# Computed mutations in a nanobody against a transposase domain

The target is a transposase IS200-like domain-containing protein from Pseudomonadota, and the binder is a nanobody of 116 residues. The site is mostly helical and chemically mixed. Acidic Glu31, Glu41 and Glu42 lie near the histidines His34 and His38, the greasy surface of Cys35 and Trp39, and a basic edge formed by Arg82, Arg83 and Arg90. A binder therefore has to bury nonpolar side chains while placing each charge opposite a suitable partner. Everything reported here, structures and outcomes alike, is a model's prediction; nothing was measured at the bench.

Target sequence: MPRRPRVLLSEYPLHIVQRGINREPCFFAEEDYHCYLHWLEEAAQSCGCAIHAYVLMTNHVHLLLTPSESGTPARLMQSLGRRYVQYVNRF

Starting nanobody, the first template: EVKLVESGGGLVQPGGSLRLSCAASGSDSNFIVMGWYRQTPGKQRDLVADILRSGITLYGDSVKGRFTISRDNTKNTVYLQMNSLKPEDTAVYYCYGLSSRGTRYWGQGTQVTVSS

Predicted structure:
Amino acid sequence: MPRRPRVLLSEYPLHIVQRGINREPCFFAEEDYHCYLHWLEEAAQSCGCAIHAYVLMTNHVHLLLTPSESGTPARLMQSLGRRYVQYVNRF
Amino acid sequence: EVKLVESGGGLVQPGGSLRLSCAASGSDSNFIVMGWYRQTPGKQRDLVADILRSGITLYGDSVKGRFTISRDNTKNTVYLQMNSLKPEDTAVYYCYGLSSRGTRYWGQGTQVTVSS
Repeated sequence: MPRRPRVLLSEYPLHIVQRGINREPCFFAEEDYHCYLHWLEEAAQSCGCAIHAYVLMTNHVHLLLTPSESGTPARLMQSLGRRYVQYVNRF
Repeated sequence: EVKLVESGGGLVQPGGSLRLSCAASGSDSNFIVMGWYRQTPGKQRDLVADILRSGITLYGDSVKGRFTISRDNTKNTVYLQMNSLKPEDTAVYYCYGLSSRGTRYWGQGTQVTVSS
């Protein structure tokens, strides 16, 4: 089956904002940012999304990304969120 | 200087098992995450498994239930027990570590070949 373009959803940049749970900070120490970025890179590759820019703030995150034709940005955010929340809850 | 040294790769028949090891050393080798990626020719590296300093693990879908990652923080070593191996698992397996300073380090890779 030939590749189907998803012109309106795929190949179109998305700005995503994600906040910490219960008004708690998303990041508490320098290594938390590094872990987040590591899993962001892995999730973006596996879910077919190109990351253009990010801003990591204490209480929230901004991401600018473009999904490929087969990209699944919702799955990306679910996977990344699950891993990072598990990581934070161990501190 | 940081070093990651893999061992345990080789040739095995389908259904067989292998155990990979990766020992880390060097000044920036206090890793918050260690793990394994694999790569077949012409493809990007795929995440096989992560393990955090705390022991929390994450597995790629194709290996879940067959592979087990573990970690000995006192030896700075990560292990991958691979059971029920399939020809599709044939790849070069790379150890990696994410330091507390945000640098990701890679081993040289070890070949795993699953063939009858």

Residues are numbered sequentially along each chain, so antibody numbering schemes do not apply. Each design is compared with the template current at that point.

1. Design 1 carries three mutations: leucine 52 to phenylalanine and isoleucine 56 to valine in CDR2, and leucine 98 to isoleucine in CDR3. In the template, Leu52 lies against target Trp39 and Tyr87, Ile56 against Gln86 and Arg90, and Leu98 against His34 and His38. The triple mutant is less likely to bind, by the model, and the template stays. Its predicted placement is too uncertain to read new contacts. All three changes reshape nonpolar side chains, so a poorer fit is a reasonable inference, but the loss cannot be assigned to any one of them.

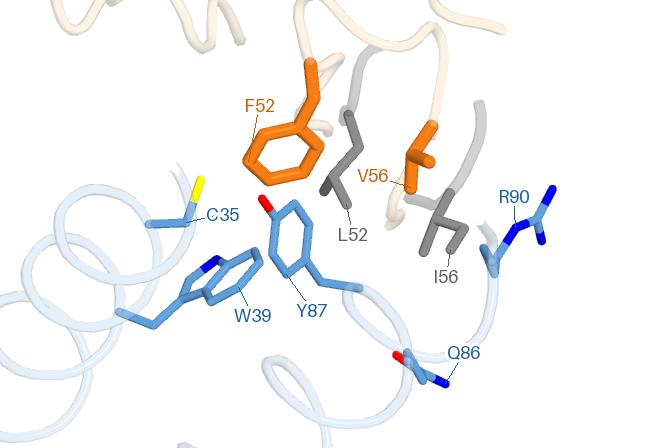
Close-up of leucine 52 to phenylalanine and isoleucine 56 to valine, with old side chains gray, new ones orange, and target residues Cys35, Trp39, Gln86, Tyr87 and Arg90 blue. The close-ups each come from a single predicted structure, whose polar contacts are dashed; the description keeps to bonds found in a majority of the models.

2. Design 2 combines arginine 53 to glycine in CDR2 with arginine 104 to asparagine in CDR3. Arg53 forms a salt bridge with target Glu31; Arg104 forms one with Glu41 and also hydrogen-bonds to His38. The pair is predicted to impair binding, and the template is unchanged. No reliable pose is available for the variant. Both mutations remove a positive charge that faces a glutamate, which probably contributes to the loss, although the two effects are not separated.

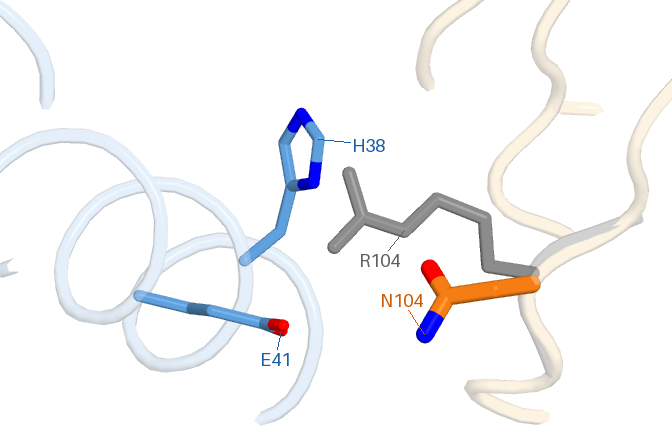
Close-up of arginine 104 to asparagine, laid onto the earlier design's pose, with target residues His38 and Glu41.

3. Design 3 has a single mutation, leucine 58 to tyrosine, in CDR2. Leu58 rests against target Arg83. The change is computed to be favorable, and design 3 becomes the template. Tyr58 keeps the contact with Arg83, while nearby Asp50 now forms a salt bridge with that same arginine. In exchange, the hydrogen bonds from Asp50 to Trp39 and from Arg104 to His38 disappear. A likely reason for the gain is that tyrosine, with its polar hydroxyl, suits the surroundings of a charged arginine better than a purely greasy leucine.

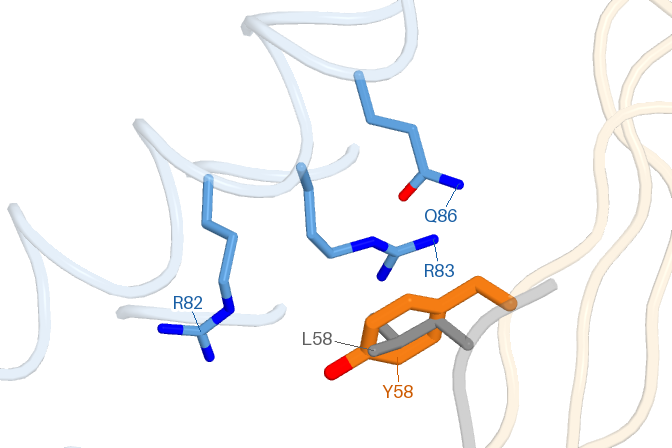
Close-up of leucine 58 to tyrosine, with target residues Arg82, Arg83 and Gln86.

4. Design 4 changes isoleucine 32 to leucine in CDR1, and tyrosine 96 to lysine and serine 100 to arginine in CDR3. Ile32 sits on target Glu31 and Cys35, Tyr96 stacks against and hydrogen-bonds to His38, and Ser100 has only marginal contact with Glu31 and His34. The combination is more likely to bind, by the model, and becomes the template. Leu32 covers the same two residues as before, and Lys96 keeps its packing on His38 but loses the hydrogen bond. Arg100 now forms a salt bridge with Glu31, and the backbone of Arg101 gains a hydrogen bond to His34. The new pairing of opposite charges is a plausible source of the gain, but the three mutations were not tested apart.

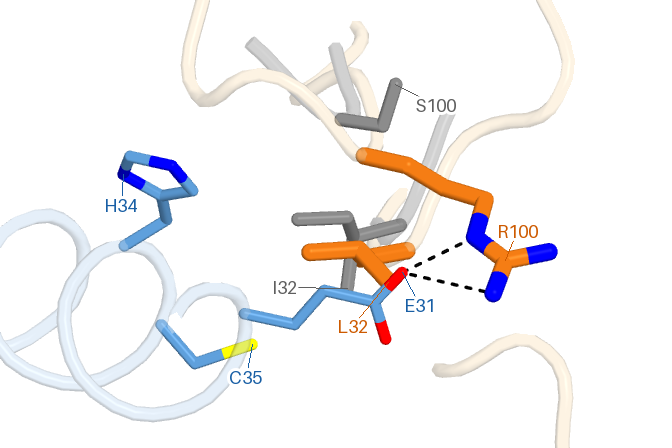
Close-up of isoleucine 32 to leucine and serine 100 to arginine, with target residues Glu31, His34 and Cys35.

5. Design 5 brings together tyrosine 58 to glutamate in CDR2 with leucine 98 to proline and glycine 102 to isoleucine in CDR3. Tyr58 packs against target Arg83, Leu98 is now set against Cys35 and His38, and Gly102 only grazes His34. The result is a large predicted loss, so the template is kept. The model does not settle on a dependable pose. Proline restricts the backbone and glycine is unusually flexible, so altered CDR3 shape may be involved; the share of each mutation, glutamate included, remains unknown.

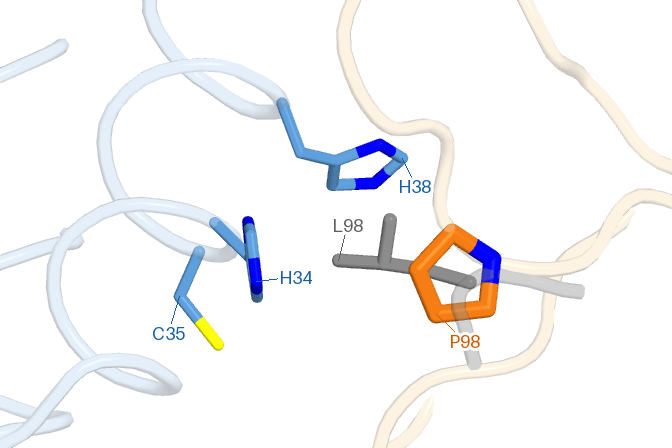
Close-up of leucine 98 to proline, laid onto the earlier design's pose, with target residues His34, Cys35 and His38.

6. Design 6 pairs leucine 32 to histidine in CDR1 with leucine 52 to phenylalanine in CDR2. Leu32 covers target Glu31 and Cys35, and Leu52 lies on Trp39. Together they are computed to be strongly unfavorable, and the template does not change. The new contacts cannot be read with confidence. Histidine is more polar than leucine and phenylalanine is bulkier, so either could disturb the nonpolar contacts, but the design does not show which one does.

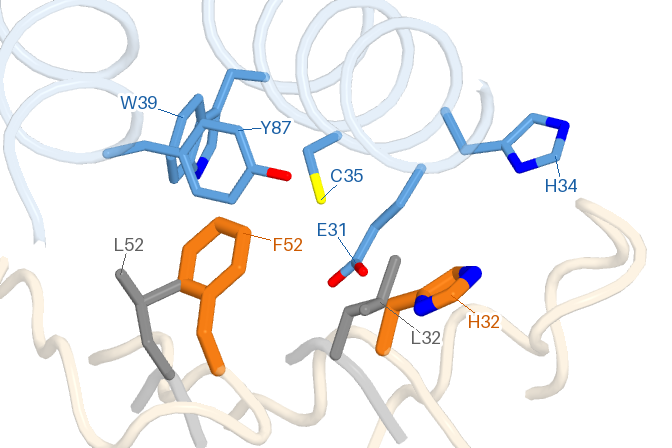
Close-up of leucine 32 to histidine and leucine 52 to phenylalanine, with target residues Glu31, His34, Cys35, Trp39 and Tyr87.

7. Design 7 tests isoleucine 56 to asparagine in CDR2. Ile56 packs on target Gln86 and Arg90. Predicted binding is essentially unchanged, and the template is retained. Asn56 has only slight contact with the same two residues. Since both of these neighbors are polar, a polar side chain may be tolerated here even though it packs less.

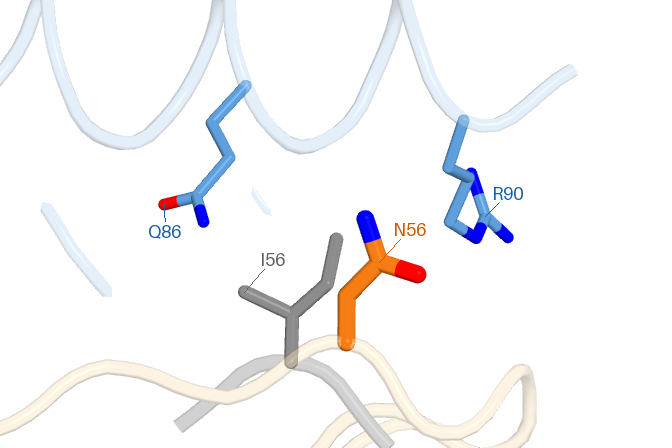
Close-up of isoleucine 56 to asparagine, with target residues Gln86 and Arg90.

8. Design 8 changes aspartate 50 to glycine in CDR2. Asp50 forms a salt bridge with target Arg83, although it also lies near the like-charged Glu42. The mutation is predicted to impair binding severely, and the template stands. The variant has no pose firm enough to interpret. Glycine cannot supply the negative charge that faces Arg83, and this is the most likely reason for the drop.

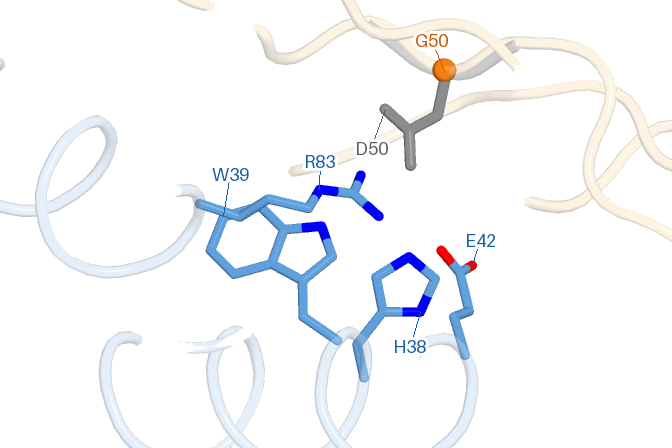
Close-up of aspartate 50 to glycine, laid onto the earlier design's pose, with target residues His38, Trp39, Glu42 and Arg83.

9. Design 9 replaces tyrosine 58 with serine, a mutation of tyrosine 58 to serine in CDR2. Tyr58 packs on target Arg83. The model sees no meaningful difference, and the template remains as it was. Ser58 still touches Arg83. Serine lacks the aromatic ring but keeps a hydroxyl, which suggests that a small polar group can also serve beside this arginine.

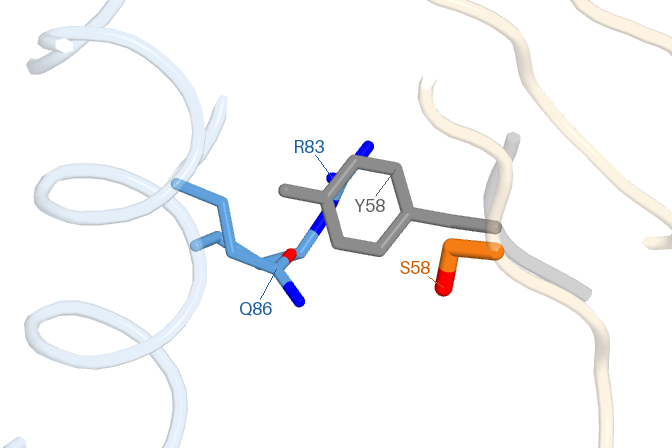
Close-up of tyrosine 58 to serine, with target residues Arg83 and Gln86.

10. Design 10 isolates leucine 98 to phenylalanine in CDR3. Leu98 nestles against target Cys35 and His38. The outcome is a large predicted loss, and the template is kept. No trustworthy set of new contacts emerges. Phenylalanine is also nonpolar, so lost greasiness is an unlikely cause; its larger, flat ring may simply not fit the space that leucine occupies.

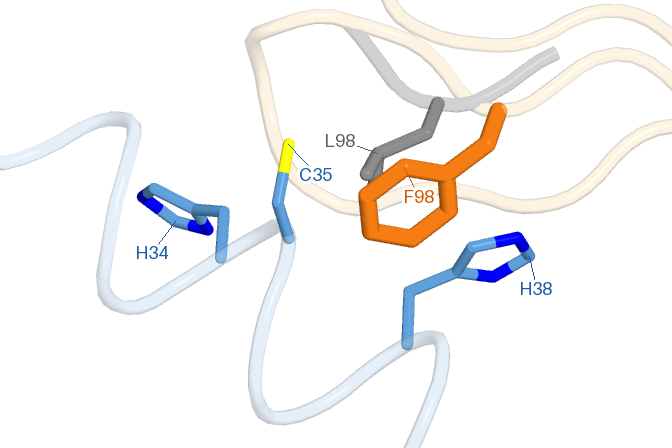
Close-up of leucine 98 to phenylalanine, with target residues His34, Cys35 and His38.

11. Design 11 changes aspartate 50 to tyrosine in CDR2. As before, Asp50 pairs with target Arg83 and sits close to Glu42. The variant is far less likely to bind, by the model, leaving the template in place. Its pose is again too uncertain to list contacts. Tyrosine is much larger than glycine, yet both replacements remove the negative charge opposite Arg83, which points to that charge as the feature that matters.

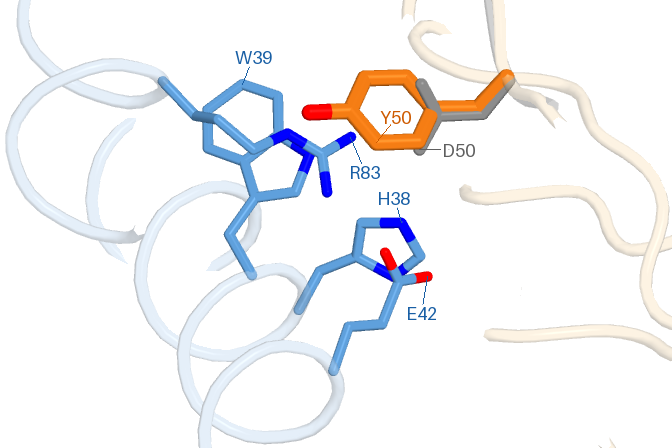
Close-up of aspartate 50 to tyrosine, laid onto the earlier design's pose, with target residues His38, Trp39, Glu42 and Arg83.

12. Design 12 makes one mutation, leucine 52 to isoleucine, in CDR2. Leu52 packs on target Trp39. The change is predicted to improve binding, and design 12 becomes the template. Ile52 keeps the contact with Trp39 and adds one with Arg90, while Asp50 regains a hydrogen bond to Trp39. Isoleucine is as greasy as leucine but branched differently, so a better fit of shape is the probable reason.

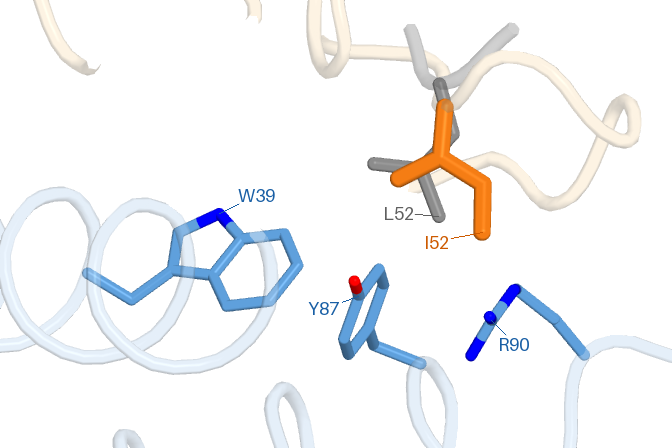
Close-up of leucine 52 to isoleucine, with target residues Trp39, Tyr87 and Arg90.

13. Design 13 changes arginine 101 to serine in CDR3. The backbone of Arg101 hydrogen-bonds to target His34. Predicted binding stays level, and the template is retained. Ser101 makes the same backbone hydrogen bond. Because the side chain is not part of that contact, its replacement would be expected to matter little.

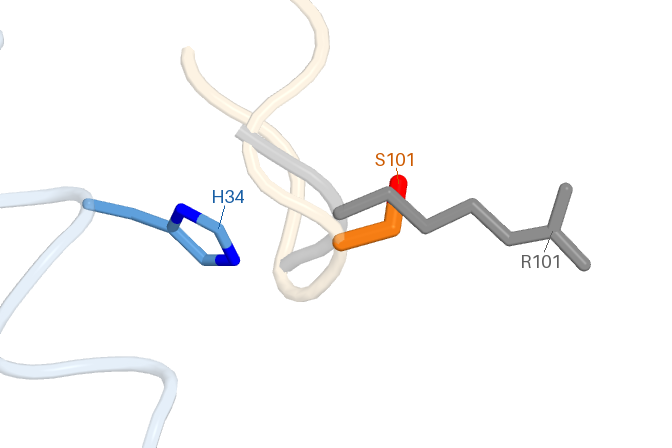
Close-up of arginine 101 to serine, with target residue His34.

14. Design 14 changes serine 54 to phenylalanine in CDR2. Ser54 makes only minimal contact with target Arg90. The mutation is computed to be unfavorable, and the template holds. Phe54 packs against Phe91, the last residue of the target chain shown. An added contact between two aromatic side chains would normally look helpful, so the contacts do not explain this loss.

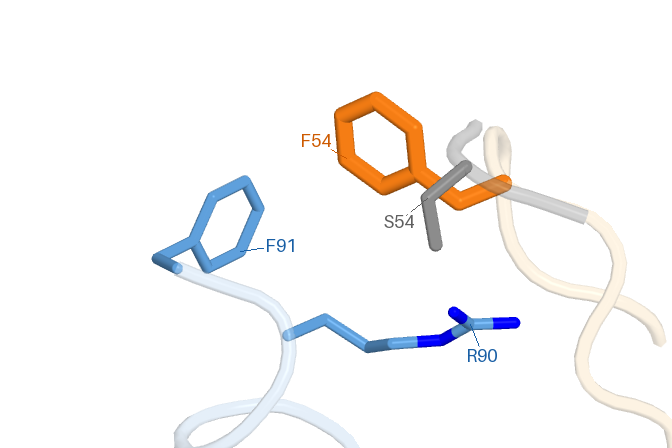
Close-up of serine 54 to phenylalanine, with target residues Arg90 and Phe91.

15. Design 15 changes arginine 101 to threonine in CDR3. The template's contact is again the backbone hydrogen bond to target His34. The model finds binding about equally likely, and the template is not replaced. Thr101 preserves the hydrogen bond, as serine does, in keeping with a position where the backbone does the work.

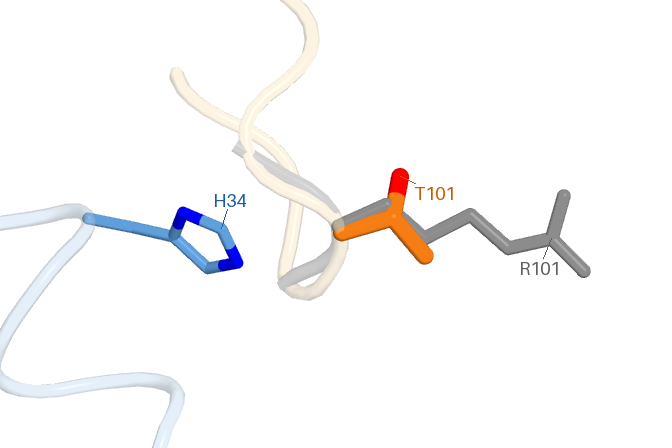
Close-up of arginine 101 to threonine, with target residue His34.

16. Design 16 joins isoleucine 56 to asparagine in CDR2 with lysine 96 to aspartate in CDR3. Ile56 packs on target Gln86 and Arg90, and Lys96 on His38. The pair brings a predicted gain and becomes the template. Asn56 and Asp96 have only faint contact, with Gln86 and His38 respectively. Elsewhere, Tyr58 gains a hydrogen bond to Ser79 and Arg104 packs on His38, while framework Tyr37 loses its hydrogen bond to Glu42. Asparagine 56 alone was neutral in an earlier template, so aspartate 96 may matter more, perhaps because a negative charge suits a histidine better than lysine's positive one. The pair was not separated in this background.

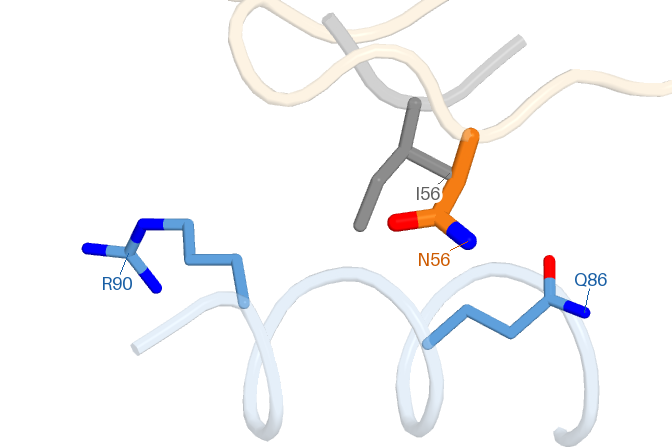
Close-up of isoleucine 56 to asparagine, with target residues Gln86 and Arg90.

Design 16 is the best of the series, and by the model it is far more likely to bind than the starting nanobody. It differs from the start at six positions: Leu32, Ile52, Asn56, Tyr58, Asp96 and Arg100.

Final nanobody: EVKLVESGGGLVQPGGSLRLSCAASGSDSNFLVMGWYRQTPGKQRDLVADIIRSGNTYYGDSVKGRFTISRDNTKNTVYLQMNSLKPEDTAVYYCDGLSRRGTRYWGQGTQVTVSS

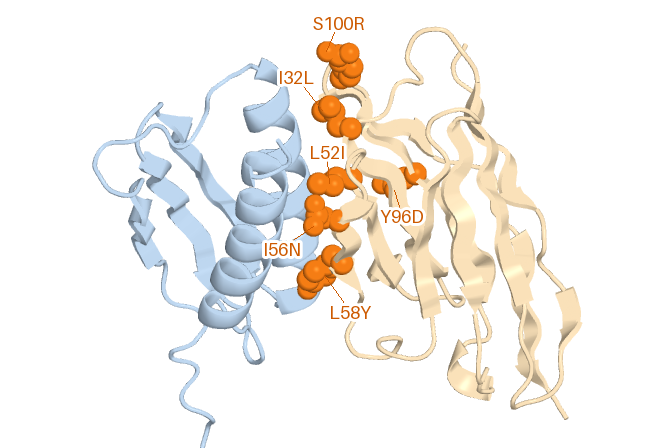
The whole final complex, with the target pale blue, the binder pale orange, and the side chains that differ from the start shown as orange spheres.

What this target wants from a binder

The predictions favor a compact nonpolar core with well-placed charges around it. At the core, binder position 98 favors leucine against His34, Cys35 and His38: phenylalanine alone brings a large predicted loss, and isoleucine and proline appear only in losing combinations. Position 52 favors isoleucine over leucine beside Trp39; phenylalanine loses both times, though never tested alone. Position 32 accepts isoleucine or leucine over Glu31 and Cys35, while histidine is doubtful, having been tried only alongside phenylalanine 52.

Among the charges, Asp50 is the clearest requirement. It faces Arg83, and both single replacements are heavily penalized. Arginines at 100 and 104 suit Glu31 and Glu41, although neither was tested in isolation. At position 58, tyrosine is favored over leucine beside Arg83, and serine serves about equally well; glutamate was part of a losing combination.

Other positions are more permissive. Position 56 takes asparagine without a predicted penalty, and position 101 tolerates serine or threonine because its contact comes from the backbone. Aspartate at 96 is promising but unproven on its own. The predictions advise against phenylalanine at position 54, against removing the charge at position 50, and against enlarging the side chain at position 98.